Designing a nanobody against a DUF6809 family protein

How does a binder grip a helical surface crowded with carboxylates? This site on a DUF6809 family protein from Clostridium botulinum is rich in glutamate, with aromatic and basic side chains scattered among the acids. Covering charged groups strips away their water, and the new interface must repay that cost. All structures and binding effects here are computed rather than measured, and they may be mistaken.

Target sequence: MSIKHNFNDMVHQILEEYSIEISQNDNYKKLVNEYDKVFEKISKCLSKENREMIYKLNEIEGNMSSISEKMIYEKGLKDGIELKNIVKIVS

Starting nanobody: QVQLQESGGGLVQAGGSLRLSCAASERLDNFKVVGWFRQAPGREREFLAQILLSDGFPYYAESVKDRTTISRDNAKNTVYLEMNNLNADDTGIYFCAAKLSVRGFSERNYAYWGQGTQVTVSS

Computed backbone of the complex, before any changes:
């Protein structure tokens, strides 16, 4: 359905913009730096086969995060609409 | 400003090979990872391969691992992608990209992108 595809494209674009904002957060950058240090330290100690598995693990984690980010965003949008309706009824 | 430029695309016969180059305007060691993606018409961009620039360790998407090689030449600030046994499904725009972190495989984790080079596989 083209309306559904357009909405999915909009959400994708919004999450990309938020990803840029997140990447500039000081605490997030600190954690990314620590992630890289730990990842590289472990990688130095591994066989070729086990290094491939660490990259596969990183890939799976990234895919899981992408799914959860989209679901959380959509749920938050729905909850925000419902909260606005509740405030309207009570006020 | 960091710029990446792909070259080596064009028309290739089915069963043939491609050899793409990604030249960087700055030294490659300013990045942690360089990778290659492709996008077929009407489809989402697909990860193909990446290379860790500190020691040249490659990682490939499972779908292309058996016919793909990624490599680098630090003296020329260039990363290469070779792919053999091409078929029509390999037609698309091929992009190189660079990351400042080893974390993540999503295209949004790659901070710098080339403009892309068209590869067309004829039957």
């Amino acid at each position: 359905m083209s309306i559904k595809h357009n909405f999915n494209d909009m959400v994708h674009q919004i999450l990309e913009e938020y990803s840029i904002e997140i990447s500039q957060n000081d605490n997030y950058k600190k954690l990314v730096n620590e992630y890289d240090k730990v990842f590289e330290k472990i990688s130095k100690c591994l066989s070729k086969e086990n290094r491939e598995m660490i990259y596969k693990l990183n890939e799976i984690e990234g895919n899981m995060s992408s799914i959860s980010e989209k679901m959380i965003y959509e749920k938050g949008l729905k909850d925000g609409i419902e909260l606005k309706n509740i405030v309207k009824i009570v006020s | 400003q960091v710029q990446l430029q792909e070259s080596g695309g064009g028309l290739v016969q089915a069963g043939g090979s491609l050899r793409l180059s990604c030249a960087a305007s700055e030294r490659l060691d300013n990045f942690k990872v360089v990778g290659w993606f492709r996008q077929a018409p009407g489809r989402e961009r697909e990860f193909l391969a990446q290379i860790l620039l500190s020691d040249g360790f490659p990682y490939y998407a499972e779908s292309v691992k058996d016919r793909t090689t990624i490599s680098r030449d630090n003296a020329k600030n260039t990363v290469y992608l070779e792919m053999n046994n091409l078929n029509a499904d390999d037609t698309g725009i091929y992009f190189c990209a660079a990351k400042l972190s080893v974390r993540g495989f999503s295209e949004r984790n790659y901070a710098y992108w080339g403009q892309g080079t068209q590869v067309t596989v004829s039957s």

Numbering is sequential along each chain, with no antibody scheme. The nanobody's CDR2 loop covers the target around Arg51 and Tyr55, while CDR3 reaches from target Asp36 across to Glu69. Each variant is built on the best design so far.

1. Y59D, R103K and F105K come together. In CDR2, Tyr59 rests on target Tyr55 and hydrogen-bonds to Glu59. In CDR3, Arg103 hydrogen-bonds to target Tyr28 and lies against Tyr35, while Phe105 covers target Tyr55, Asn58 and Glu59. For this variant, predicted affinity falls relative to the starting design. The lysines form salt bridges, Lys103 with target Glu61 and Lys105 with target Glu59, but the old hydrogen bonds disappear. The new charge pairs apparently do not repay the losses, though no single change can be blamed.

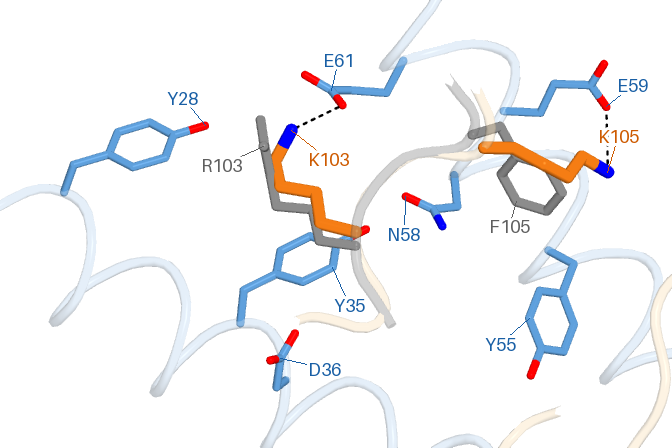
R103K and F105K near target Tyr28, Tyr35, Tyr55, Glu59 and Glu61, with old side chains gray, new ones orange and target residues blue. Each close-up shows one of several predicted models, with close polar atoms joined by dashes; the discussion ignores those that don't recur across predictions.

2. F105T alone replaces the ring lying on target Tyr55, Asn58 and Glu59. The model expects binding to rise, and the change is carried forward. Thr105 touches only target Glu59, while binder Tyr59 gains packing against that glutamate and binder Val102 against target Tyr35. The smaller side chain may let its neighbours settle more closely.

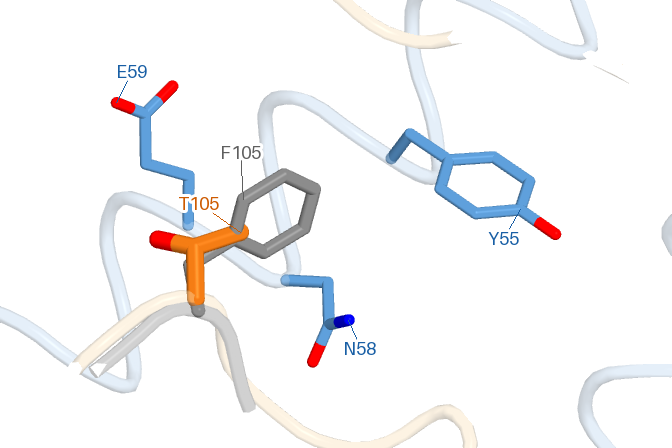
F105T beside target Tyr55, Asn58 and Glu59.

3. R108V changes a CDR3 arginine that runs along target Leu15, Glu16 and Ser19, hydrogen-bonds to Ser66 and pairs with Glu69. Against the best design so far, R108V is predicted to lose on binding. Valine only grazes target Glu16 and Ser19, and probably lacks both the reach and the charge to stand in for arginine.

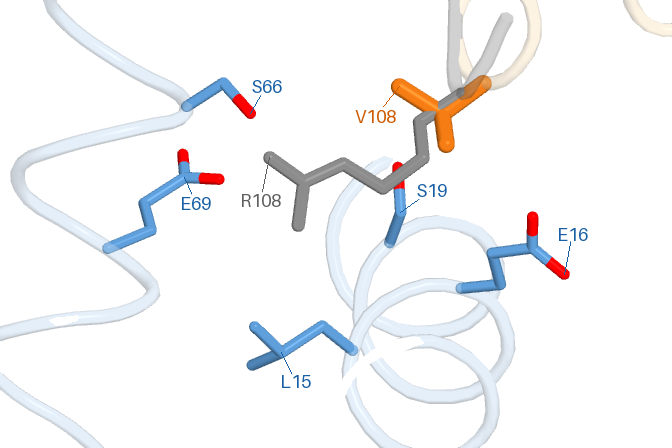
R108V with target Leu15, Glu16, Ser19, Ser66 and Glu69.

4. L53I, E107A and R108A are combined. Leu53 in CDR2 has no lasting target contact. Glu107 in CDR3 hydrogen-bonds to target His12 but sits near the like-charged Glu16, and binder Arg108 pairs with target Glu69. Of the two, the best design so far and this variant, neither is predicted to bind better, so the changes are not kept. Ile53 and Ala107 make no steady contact, and Ala108 just brushes target Ser19. Relief of charge repulsion may offset the loss of the arginine.

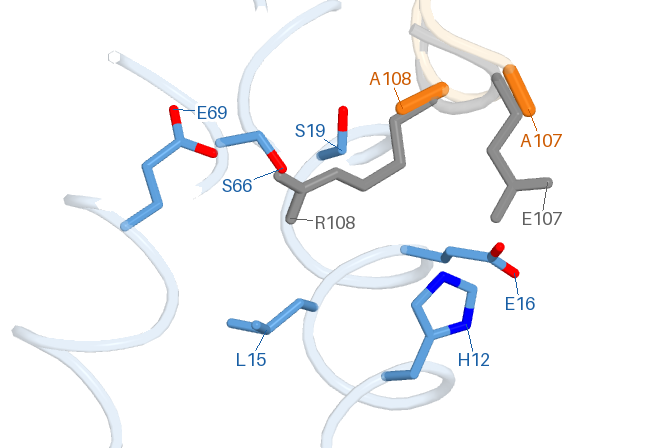
E107A and R108A near target His12, Glu16, Ser19, Ser66 and Glu69.

5. R108A alone removes the side chain that spans from target Leu15 to Glu69. The variant is expected to bind less avidly than the best design so far. Ala108 holds no stable contact. Comparison with variant 4 suggests that its other changes compensated, with E107A the more plausible contributor, although it is not separated from L53I.

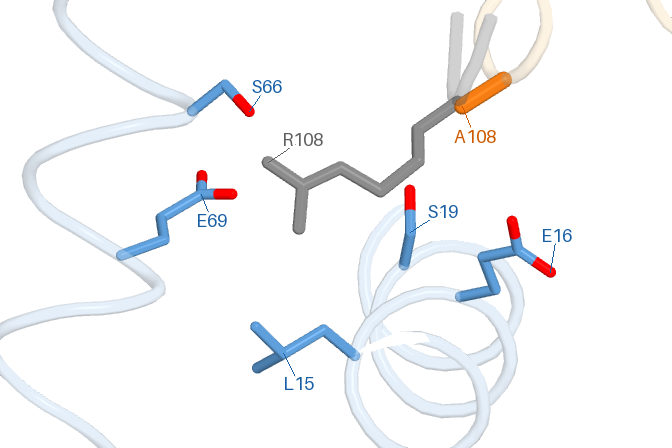
R108A with target Leu15, Glu16, Ser19, Ser66 and Glu69.

6. Y59E replaces the tyrosine that now lies against target Tyr55, Lys56 and Glu59 and hydrogen-bonds to the last. The binder with Y59E is predicted to be a far weaker hit than the best design so far. The new glutamate still touches target Tyr55 but brings its charge close to target Glu59. Binder Phe57 gains contact with target Lys48, while framework Lys65 loses its salt bridge to target Glu52. Repulsion probably adds to the cost of losing the ring.

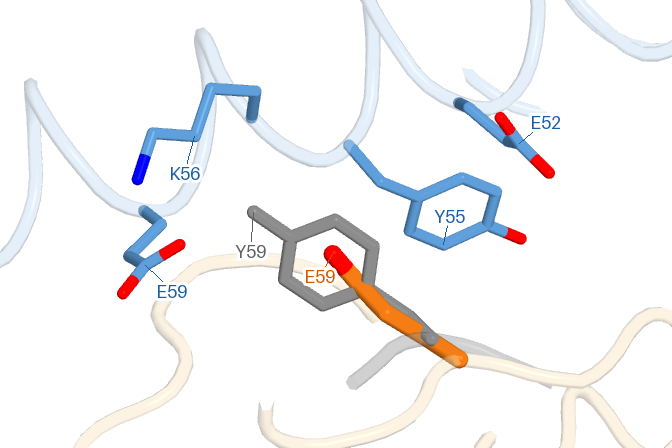
Y59E among target Glu52, Tyr55, Lys56 and Glu59.

7. G104H adds a side chain to a CDR3 glycine whose backbone hydrogen-bonds to target Asn58. For this variant, computed affinity falls relative to the best design so far. His104 keeps that bond and adds packing against target Glu61 and Gly62, so the contacts do not explain the result. The loop may need glycine's small size or backbone freedom.

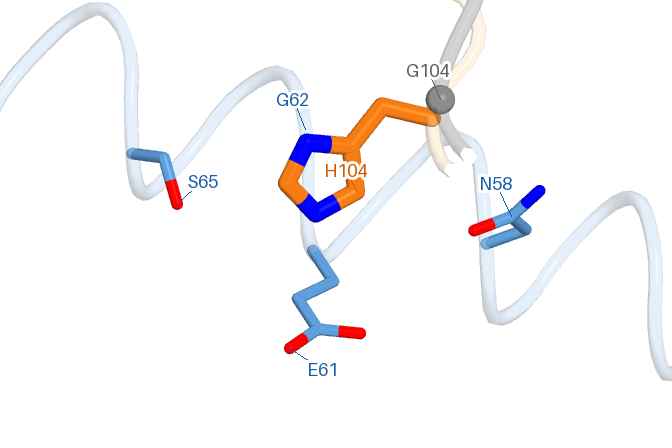
G104H beside target Asn58, Glu61, Gly62 and Ser65.

8. Y59L puts an aliphatic side chain where the tyrosine meets target Tyr55, Lys56 and Glu59. The model expects binding to fall sharply. Leu59 retains only target Tyr55, and the bridge from binder Lys65 to target Glu52 is lost again. Because leucine is neutral, repulsion alone cannot explain this position's sensitivity. The ring and its hydroxyl probably matter in their own right.

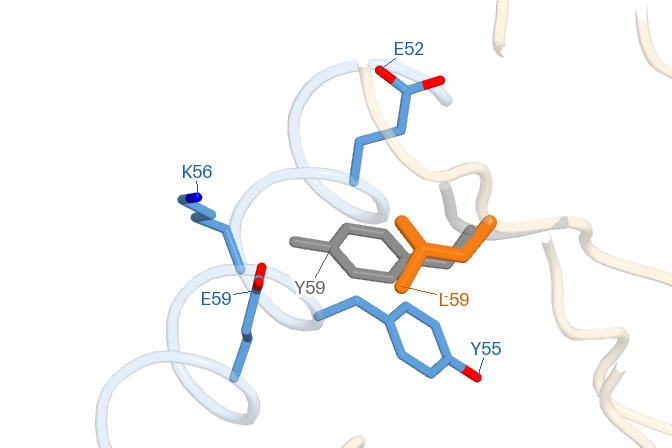
Y59L among target Glu52, Tyr55, Lys56 and Glu59.

9. N109D places an acid at a CDR3 position with no persistent target contact. Against the best design so far, N109D is predicted to tie on binding, and it is not retained. Asp109 also stays clear of the target, which probably explains why extra negative charge is tolerated here.

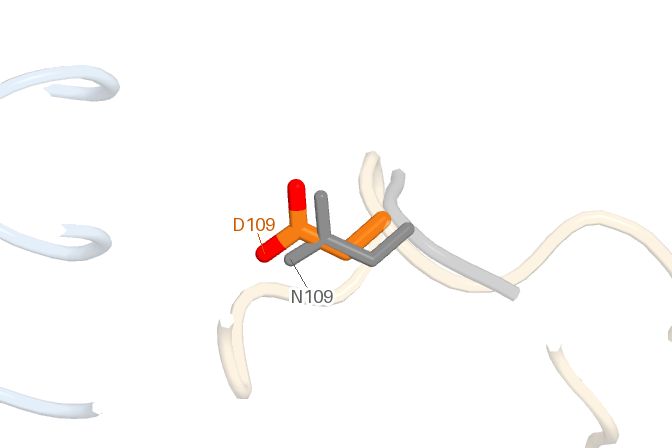
N109D, with no target residue near enough to be drawn.

10. D55W, F57Y and R103L span CDR2 and CDR3. Binder Asp55 pairs with target Arg51, binder Phe57 covers target Arg51, Glu52 and Tyr55, and binder Arg103 engages target Tyr28 and Tyr35. Of the two designs, the better predicted binder is the best design so far, by a wide margin. Trp55 leans on target Lys44 and Arg51 without a salt bridge, Tyr57 hydrogen-bonds to target Glu52, and Leu103 keeps only target Tyr35. The lost polar pairings may outweigh the gains, but the individual effects cannot be separated.

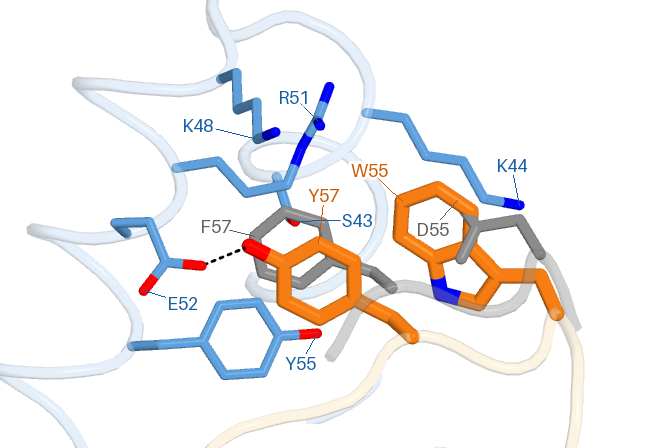
D55W and F57Y near target Lys44, Arg51, Glu52 and Tyr55.

11. L52S, R103A and R108F come together. Leu52 in CDR2 skims target Arg51 and Tyr55, while the arginines reach target Tyr28 and Glu69, respectively. The variant is expected to bind less avidly than the best design so far. Ser52 grazes target Tyr55, Ala103 still touches target Tyr35, and Phe108 rests on target His12 and Glu16. Nonpolar contact seems a poor substitute for the arginines' polar bonds, though L52S may also contribute.

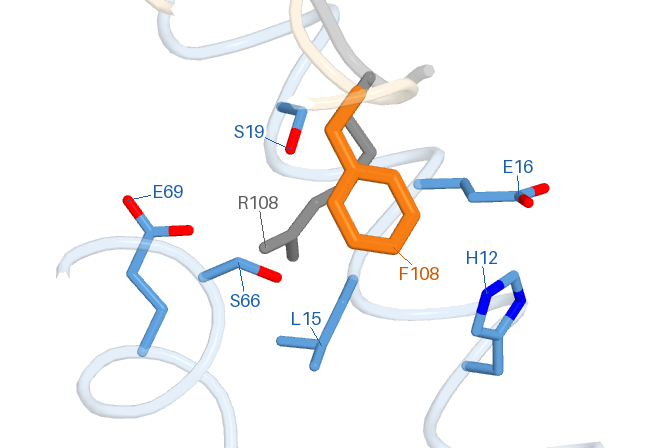
R108F with target His12, Glu16, Ser19, Ser66 and Glu69.

12. L100N changes a CDR3 leucine that only brushes target Asp36. The binder with L100N is predicted to be a stronger hit than the best design so far, and the change joins F105T. Asn100 makes the same marginal contact, so the contacts offer no explanation. A polar amide may simply suit the edge of an acidic site better.

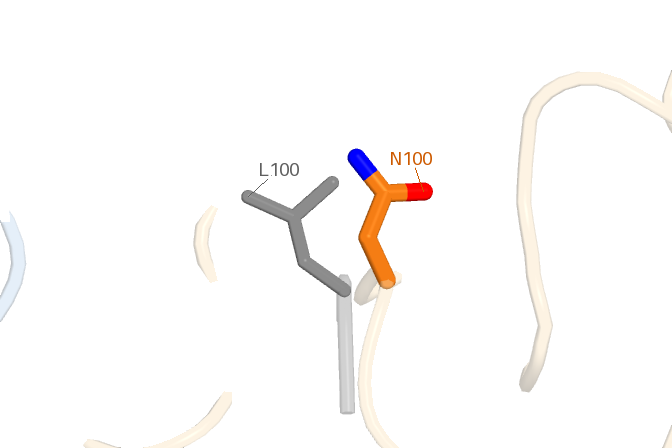
L100N, with no target residue within drawing distance.

13. T105F restores the original ring where threonine touches target Glu59. For this variant, predicted affinity falls relative to the best design so far. Phe105 again covers target Tyr55, Asn58 and Glu59. The result agrees with variant 2: broader contact need not help, perhaps because the ring crowds this spot.

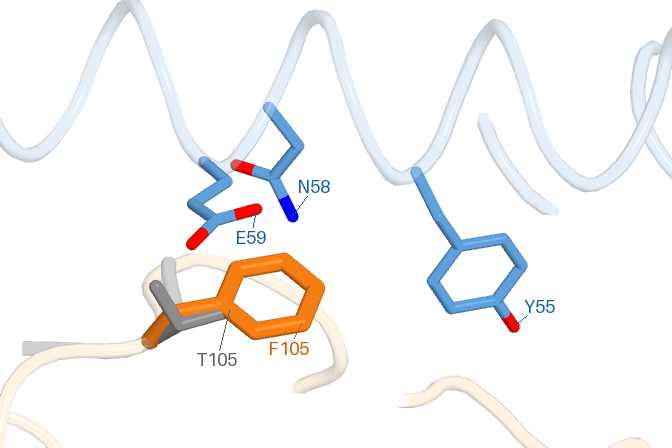
T105F beside target Tyr55, Asn58 and Glu59.

14. F57Y, Y59R and S101G change the CDR2 rings around target Tyr55 and a CDR3 serine that hydrogen-bonds to target Asp36. The model expects binding to fall steeply. Tyr57 hydrogen-bonds to target Glu52 and Arg59 pairs with target Glu52 and Glu59, but Gly101 loses the serine's bond. Elsewhere, binder Arg103 switches from target Tyr28 to Ser65, and binder Val102 leaves target Glu40. The combination appears to disturb how CDR3 sits, and the new salt bridges do not rescue it.

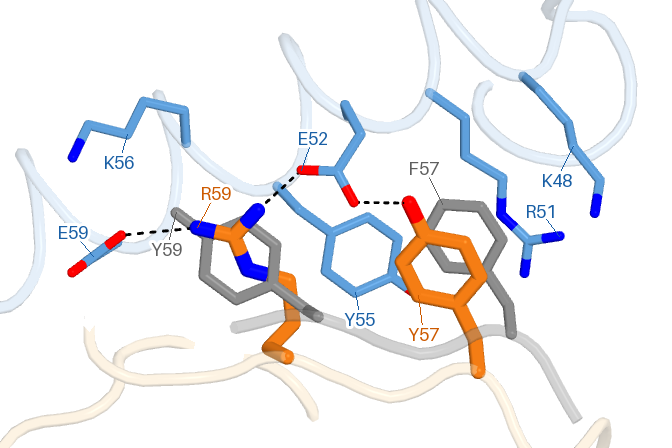
F57Y and Y59R near target Arg51, Glu52, Tyr55 and Glu59.

15. L52F, Y59P and V102P are combined. Binder Leu52 skims target Tyr55, and binder Tyr59 packs against it. Val102 in CDR3 nestles against target Asp36, Phe39 and Glu40, with backbone hydrogen bonds to target Asp36 and Asn58. Against the best design so far, this variant is predicted to lose heavily on binding. The model cannot place the binder reliably, so no new contacts can be read. Proline lacks an amide hydrogen and restricts the backbone, which could disrupt either loop.

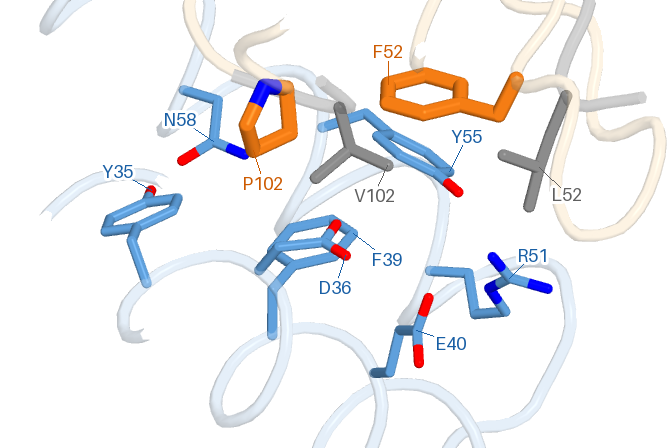
L52F and V102P with target Asp36, Phe39, Glu40, Arg51, Tyr55 and Asn58.

16. S106R, E107A and R108V change consecutive CDR3 residues. Ser106 has no steady contact, Glu107 sits by target His12 and Glu16, and Arg108 engages target Ser66 and Glu69. Of the two designs, the better predicted binder is the variant, and all three changes are kept. Arg106 lies on target Gly62 and Ser66 and takes over the bridge to Glu69. Ala107 has no lasting contact, Val108 rests on target Glu16 and Ser19, and framework Glu44 now hydrogen-bonds to target His12. Since R108V alone is unfavourable, the combination probably works by relocating the positive charge while easing repulsion.

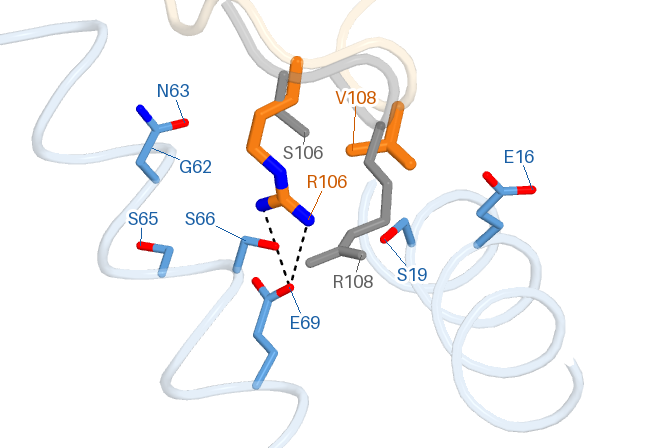
S106R and R108V near target Glu16, Ser19, Gly62, Ser66 and Glu69.

17. F57G, Y59F and R103K alter the ring over target Arg51, Glu52 and Tyr55, the hydroxyl bonded to target Glu59, and the arginine bonded to target Tyr28. The variant is expected to bind far less avidly than the best design so far. Gly57 scarcely reaches target Tyr55, while Phe59 and Lys103 keep most of their packing but lose the hydrogen bonds. Binder Arg106 also loses its bridge to target Glu69. These losses probably accumulate, in unknown shares.

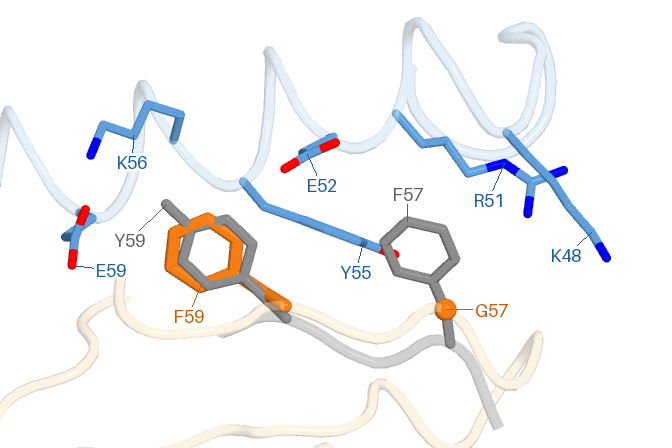
F57G and Y59F near target Arg51, Glu52, Tyr55, Lys56 and Glu59.

The best design overall is variant 16, carrying L100N, F105T, S106R, E107A and R108V. It is predicted to bind far better than the starting nanobody, and its interface is modelled with confidence.

Final sequence: QVQLQESGGGLVQAGGSLRLSCAASERLDNFKVVGWFRQAPGREREFLAQILLSDGFPYYAESVKDRTTISRDNAKNTVYLEMNNLNADDTGIYFCAAKNSVRGTRAVNYAYWGQGTQVTVSS

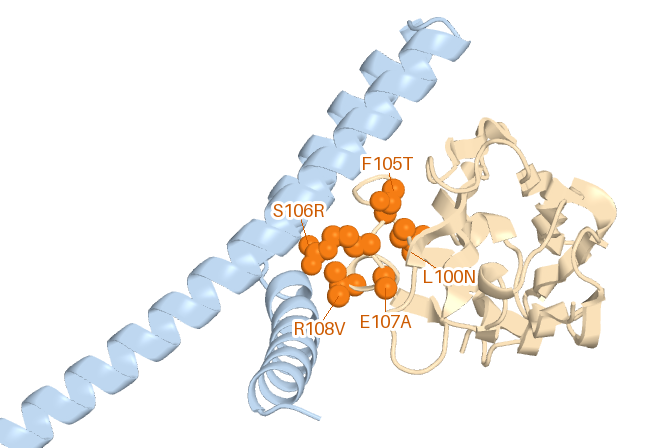
The final complex, with the target pale blue, the binder pale orange and side chains that differ from the start as orange spheres.

In CDR2, the predictions favour aromatic rings around target Tyr55. The evidence is clearest for binder Tyr59, which combines packing with a hydrogen bond to target Glu59. Binder Phe57 and Asp55, both meeting target Arg51, also look worth keeping, though they change only in combinations. Outside this loop, binder Lys32, Arg45 and Lys65 supply positive partners for target acids.

In CDR3, the favoured design keeps Ser101, Val102, Arg103 and Gly104, a stretch that hydrogen-bonds to target Tyr28, Asp36 and Asn58. The predictions prefer polar asparagine to leucine at binder position 100, and small threonine to phenylalanine at 105. They also favour an arginine within reach of target Glu69, best supplied from binder position 106 alongside neutral Ala107 and Val108. They discourage replacing binder Tyr59, adding bulk at 104 or 105, placing acids beside target carboxylates, and giving up an established polar bond merely to gain packing.